Biochemist: The target is an AMP-activated protein kinase glycogen-binding domain-containing protein from Chloroflexota.

Target sequence: MISGTITESDETDEDWKSQTYVVEVREGFQYFFDLTALDGDVVGVWSPDLGDYIIEVSPSVTTRSVPYVFSEGGKQELFIQSPAPHVPSPFTFKIWSPR

Starting antibody Fv, numbered sequentially along each chain: VH: QVQLQHSGGGLEQPGGSLRISCAASGFTYYFTRDSWVRQAPGKGLQWVSTIISYGSQTHYADSVRGRFTVSRDTSKNMVYLQMNSLRVEDTALYYCVKTVMGEEFWGQGTLVTVSS VL: DIQMTQSPATLSVSPGETVTLSCRASQSVSAQVAWYRHKAGQAPMILVSGGGILASGAPARFSGSGYGTEFTLTITSLQSEDFAVYYCLQTLKGTSTFGQGTKVEVK

Predicted complex (target, then binder):
């Protein structure tokens, strides 16, 4: 489990603020991504493995858990992001696999 | 709740150009993935292109790469497909497809006809 | 582009039967295959997303499996709305390719 806050001092990509995290995954295993926006902000997790957001939360749905299977095993970069106007954006994030 | 409204279809000659568009309503703009999918008469579904909000990444099927350009106007919740150098085989019903919060929504489609 | 080949082309079955549809990729797409049902006169509906995950709003009678190059969609206890054309779609790394479709029709 990771707790953090996306802020104005984080890296900017276009109009998004971003923090990079690295996780070790097994190819072909189903994982769950749990994401919570603690202040009900807009937060998403982008993955190069998918080329898209695996999960996102917003004021209308502030916590979600979604399943995902990675196409490649090993170290995976995940980009936890929020649109710049919405920062600071505190969040909790967990990636886990049932046996 | 999410509604997609197509516009811009019609008849064009080979070598011509046409722009089709898709307007979204019924949600607040956030992270989105937008795709164009087409179906030629009597044929199956064919993916055409995708545009993703992060990094404004675009992807194209080989059959349209270099001729079609997908773009987006986020302030108007609009997605566009600029189709240049049209060919008869581009004749199809074109669907816009939007993914929002892990849910997928399809427009009703707009017909593009390319013939001499 | 990665080619997706579906089989059979047409399947004639009775309501209440259990069927399995197949999709083969020309190269490995890992688990990144989705399945769609397309009923005449309606927009296509996603049933299973990549990784064999049942899509939101899809009936529980649908299940998808497969990894690498071979994928299946299983429909248990066919309902009247299930007589339609089914497509697999590979979604690896932002590109996509539909299979040619399998028509499921009433016997």

Structural biologist: All structures and binding effects here are computed predictions rather than laboratory measurements.

Biochemist: What does heavy-chain G55R+M101Y with light-chain Q32V+G51A do?

Structural biologist: Predicted binding is improved, making this the template. In CDR-H2, Arg55 trades glycine's backbone hydrogen bond to target Glu14 for a salt bridge with Asp13. In CDR-H3, Tyr101 keeps methionine's contacts with target Glu56 but lies against Val42 and Ser58 instead of Val57 and Arg64. Light-chain Val32 exchanges a hydrogen bond to target Val69 for hydrophobic contact with Leu50, while Ala51 makes no lasting contact. No single substitution can take the credit.

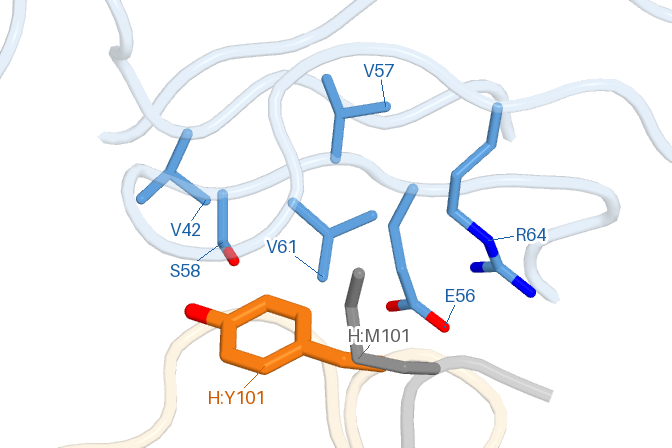
Heavy-chain M101Y near target Glu56, Ser58 and Arg64, with the old side chain gray, the new one orange and target residues blue. Dashes in these pictures mark polar contacts in a single prediction; the text counts only contacts that most of the models share.

Biochemist: What about light-chain S30G?

Structural biologist: Predicted binding is unchanged, so the template stays. This CDR-L1 serine hydrogen-bonds to the backbone of target Val69 and rests against Ser71. Glycine only grazes Ser71, suggesting those contacts are dispensable.

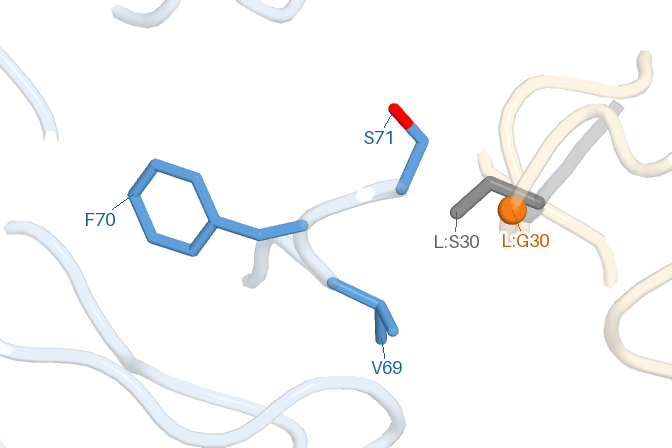
Light-chain S30G beside target Val69, Phe70 and Ser71.

Biochemist: And heavy-chain Y30F+R33K with light-chain L92F?

Structural biologist: That is a predicted loss, and is dropped. In CDR-H1, Phe30 still meets target Pro83 and His86 but lacks the hydroxyl for hydrogen bonding to His86. Lys33 preserves the salt bridge to target Asp52. In CDR-L3, residue 92 switches from target Ser71 to Leu50. The missing hydrogen bond is one possible cause.

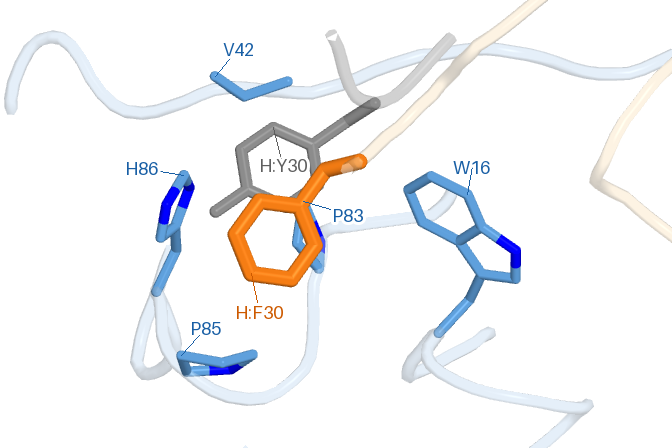
Heavy-chain Y30F near target Pro83, Pro85 and His86.

Biochemist: How does heavy-chain Y30E+R33Y with light-chain S30T fare?

Structural biologist: It is expected to be a much weaker binder and is discarded. No reliable pose emerges, so the new contacts are unknown. Plausibly it suffers from losing the ring against target Pro83 and His86, or the positive charge facing Asp52.

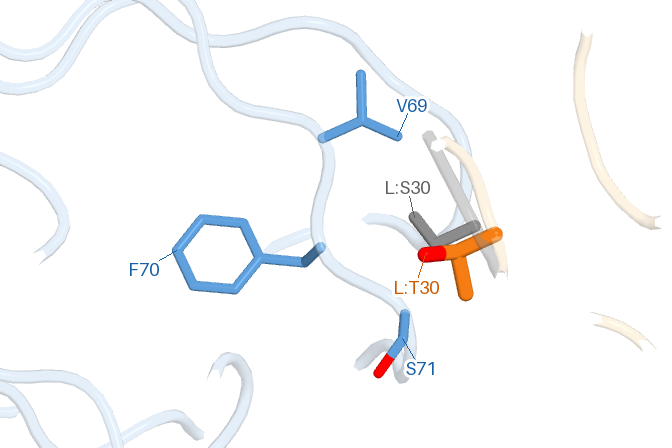
Light-chain S30T overlaid on the earlier design's pose, near target Val69, Phe70 and Ser71.

Biochemist: What happens with light-chain G52S?

Structural biologist: It is predicted to be harmless, but the template stays. Neither residue makes steady target contact from this CDR-L2 position.

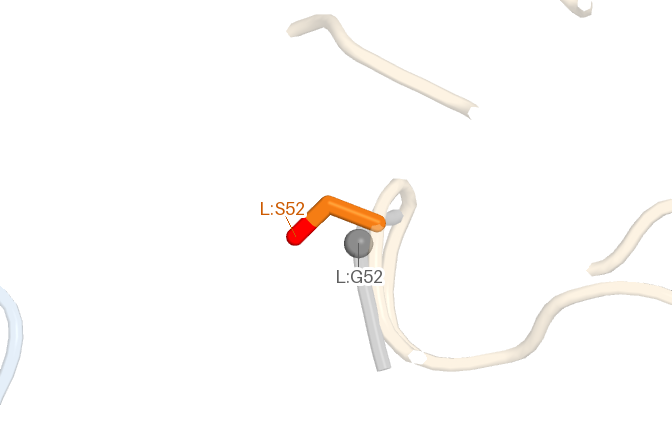
Light-chain G52S, with no target residue close enough to draw.

Biochemist: And heavy-chain Y29S+Q57M with light-chain S30G?

Structural biologist: Predicted binding is stronger, and this becomes the template. Heavy-chain residue 29 has no steady contact either way, Met57 loses glutamine's faint touch on target Trp46, and light-chain Gly30 again gives up serine's hydrogen bond. The effect may be indirect: heavy-chain Ile52 now meets target Asp52, Arg55 reaches Glu14, and Tyr101 hydrogen-bonds to Ser58, although some other contacts disappear.

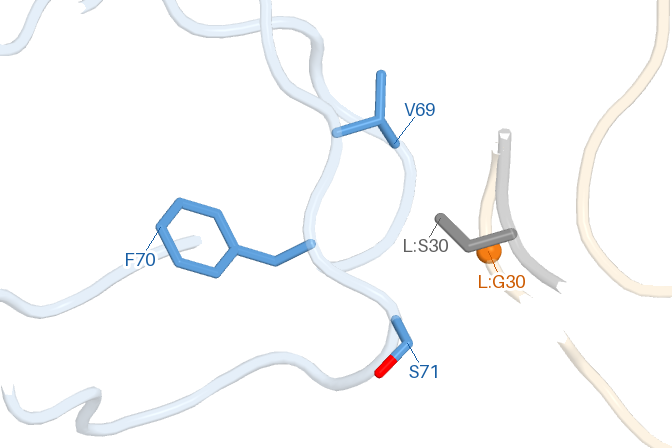
Light-chain S30G near target Val69, Phe70 and Ser71.

Biochemist: What of heavy-chain R55G+Y101L with light-chain G30A?

Structural biologist: Predicted binding is reduced, so none is kept. Gly55 forfeits the salt bridge to target Asp13. Leu101 retains backbone hydrogen bonds to target Glu56 and Arg64 but loses the bond to Ser58. Light-chain Ala30 adds contact with target Ser71. The lost charge pair is a reasonable suspect.

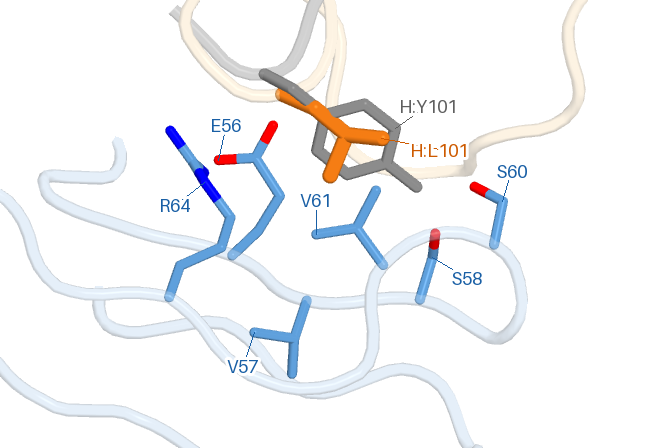
Heavy-chain Y101L near target Glu56, Ser58, Val61 and Arg64.

Biochemist: What does light-chain I53V do?

Structural biologist: It gives a predicted gain and joins the template. In CDR-L2, isoleucine sits against target Pro67, whereas the shorter valine hardly reaches it. The contacts don't explain the improvement.

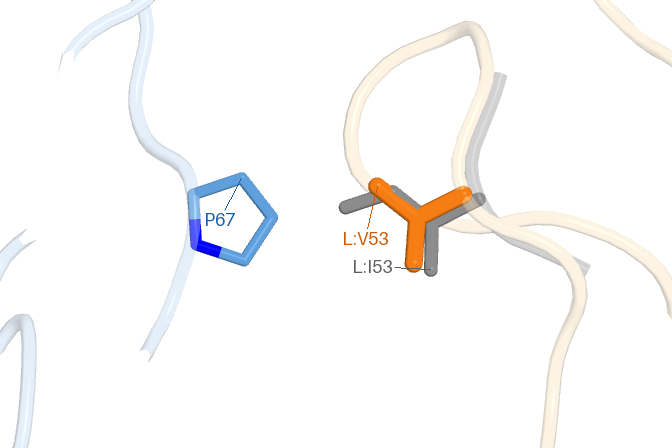
Light-chain I53V beside target Pro67.

Biochemist: And heavy-chain R55N?

Structural biologist: That is predicted to be harmful, so arginine stays. Asparagine still touches target Glu14, but a neutral hydrogen bond replaces the salt bridge to Asp13. This isolated change suggests that the acidic patch prefers a long, positively charged partner.

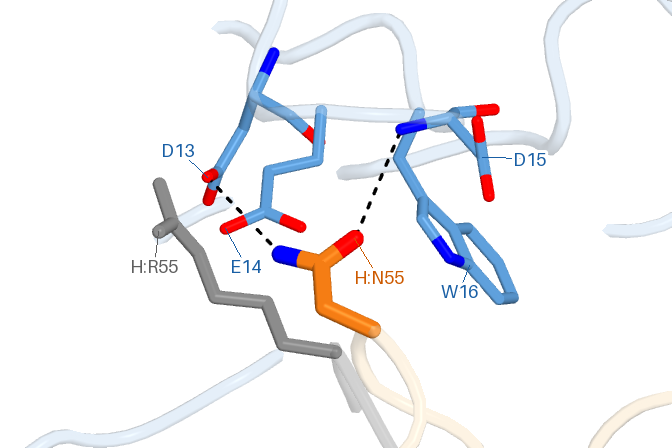
Heavy-chain R55N near target Asp13, Glu14, Asp15 and Trp16.

Biochemist: How about heavy-chain Y101M?

Structural biologist: Predicted binding is essentially unchanged, and the template keeps tyrosine. Methionine loses target Ser58 but picks up Val57, preserving contact with Val61 and the backbone hydrogen bonds to Glu56 and Arg64. The ring and its hydroxyl therefore seem optional.

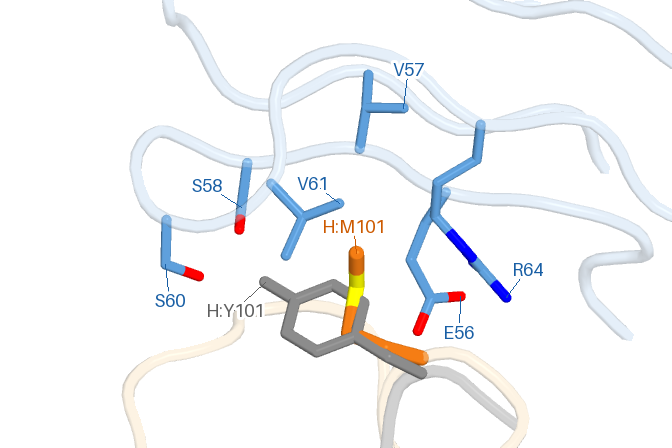
Heavy-chain Y101M near target Glu56, Val57, Ser58, Val61 and Arg64.

Biochemist: What comes of heavy-chain F31M+R33Y+I52T+Y101F?

Structural biologist: A large predicted loss, so the set is dropped. No dependable pose shows the new contacts. In the template, CDR-H1 Phe31 nestles among target Trp16, Val42, Val43, Gly44, Tyr53 and Glu56, where flexible methionine may fit less well. The substitutions also remove Arg33's charge and shorten Ile52, both facing target Asp52, and delete Tyr101's hydroxyl. Blame cannot be apportioned.

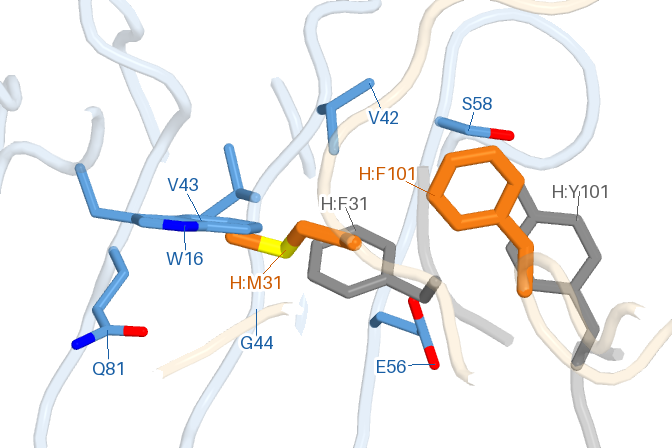
Heavy-chain F31M+Y101F near target Trp16, Val42, Gly44, Glu56 and Ser58.

Biochemist: And heavy-chain Y30A+F31P with light-chain L92F?

Structural biologist: Predicted binding is far weaker, and the template stands. The pose is too uncertain to read. Both heavy-chain rings that touch target Trp16 and Val42 are gone, and proline may distort their loop. Light-chain Leu92, which meets target Ser71, is also replaced by something bulkier.

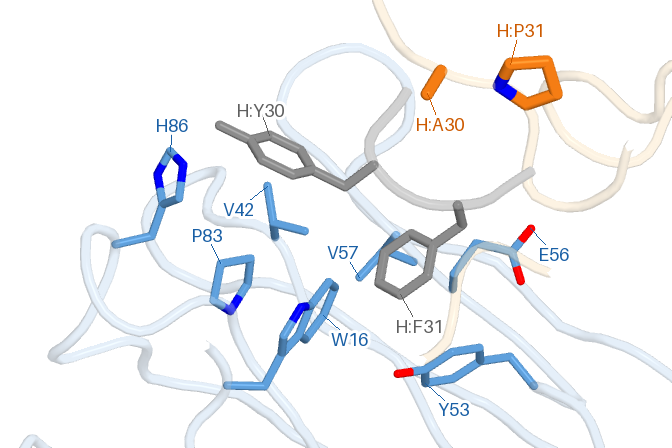
Heavy-chain Y30A+F31P overlaid on the earlier design's pose, near target Trp16, Val42, Tyr53 and His86.

Biochemist: What about heavy-chain Y54D+R55L with light-chain A31V?

Structural biologist: Predicted binding is greatly reduced, so these are left out. The pose is again unresolved. The template's Tyr54 hydrogen-bonds to target Asp13 and lies against Trp46 and Tyr53. Putting aspartate there while removing Arg55's charge could repel the acidic patch. Light-chain Val31 also adds bulk where alanine meets target Val69.

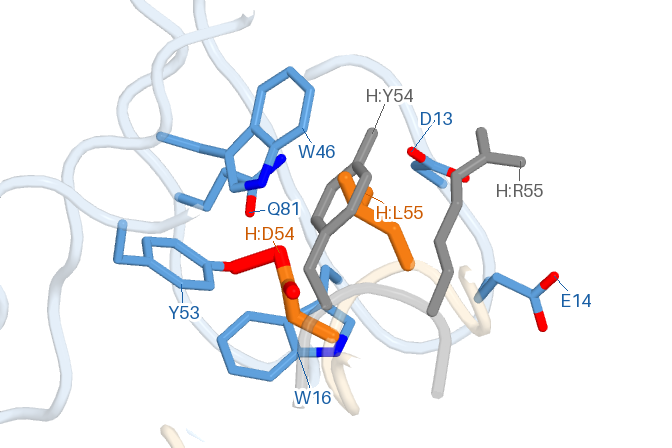
Heavy-chain Y54D+R55L near target Asp13, Glu14, Trp46 and Tyr53.

Biochemist: What does heavy-chain F31Y do?

Structural biologist: It is predicted to be very harmful, and phenylalanine stays. Tyrosine keeps the same neighbours and even adds hydrogen bonds to the target backbone at Gly44 and Gln81, while heavy-chain Tyr101 loses target Val61. The contacts alone don't explain so large a drop. Perhaps the hydroxyl crowds the site or is costly to strip of water.

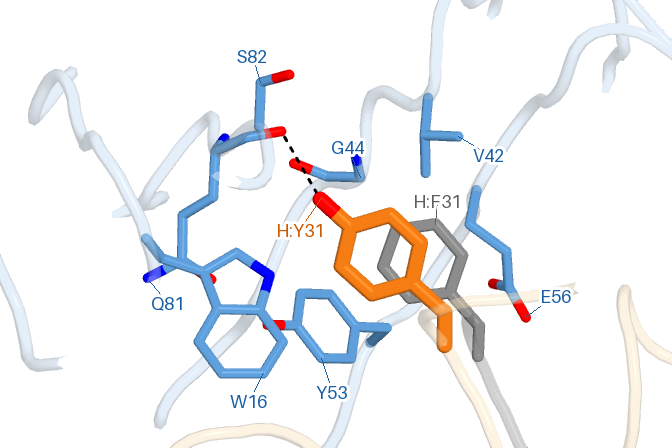
Heavy-chain F31Y near target Trp16, Gly44, Tyr53 and Gln81.

Biochemist: And heavy-chain D34T+Y101M with light-chain A31G+V53I?

Structural biologist: This is expected to be a much weaker binder and is set aside. Heavy-chain residue 34 makes no steady target contact either way, and Met101, tolerated alone, again loses target Ser58. Light-chain Gly31 loses target Val69, while Ile53 regains Pro67, undoing a substitution predicted to help. Light-chain Val32 and Lys93 also stop leaning on target Leu50 and Asp49. Weaker light-chain packing may contribute, but the cause isn't isolated.

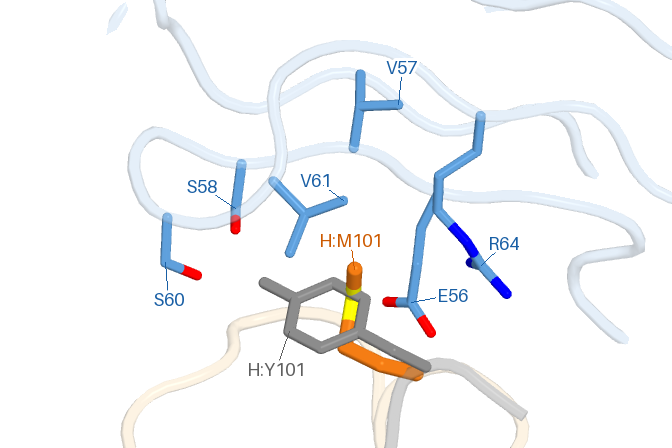
Heavy-chain Y101M beside target Glu56, Ser58, Val61 and Arg64.

Biochemist: Which design is best overall?

Structural biologist: The template carrying heavy-chain Y29S+G55R+Q57M+M101Y and light-chain S30G+Q32V+G51A+I53V. Its predicted binding is far stronger than the starting design's, with moderate confidence in the interface.

Its sequence: VH: QVQLQHSGGGLEQPGGSLRISCAASGFTSYFTRDSWVRQAPGKGLQWVSTIISYRSMTHYADSVRGRFTVSRDTSKNMVYLQMNSLRVEDTALYYCVKTVYGEEFWGQGTLVTVSS VL: DIQMTQSPATLSVSPGETVTLSCRASQSVGAVVAWYRHKAGQAPMILVSGAGVLASGAPARFSGSGYGTEFTLTITSLQSEDFAVYYCLQTLKGTSTFGQGTKVEVK

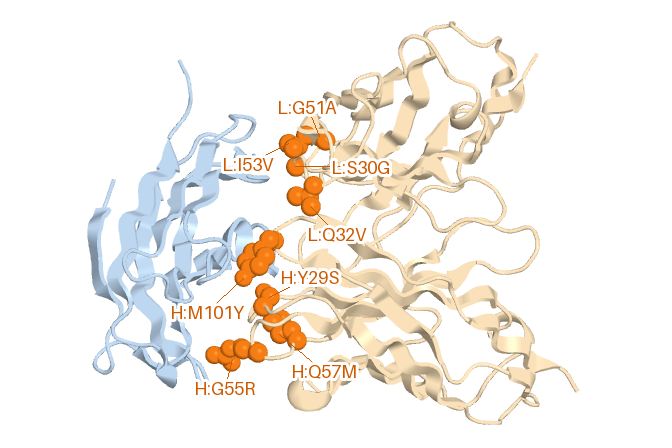
The whole final complex, with the target pale blue, the binder pale orange and side chains that differ from the start as orange spheres.

Biochemist: What does this target want from a binder?

Structural biologist: Most clearly, the predictions favor heavy-chain Phe31 against target Trp16, Val42 and Tyr53, and positively charged Arg55 beside target Asp13. Heavy-chain position 101 accepts tyrosine or methionine, with backbone hydrogen bonds to target Glu56 and Arg64.

On evidence from combined substitutions only, they favor keeping heavy-chain Tyr30 by target His86, Arg33 by Asp52, and Tyr54 by Asp13 and Trp46. The light chain supplies small hydrophobic side chains, Ala31 at target Val69 and Val32 at Leu50, and valine is preferred to isoleucine at its position 53.

The predictions argue against adding a hydroxyl to heavy-chain Phe31, neutralizing Arg55, or stripping aromatic rings from the heavy-chain contacts at 30, 31 and 54. Extra hydrogen bonds or closer contact do not by themselves mean stronger predicted binding.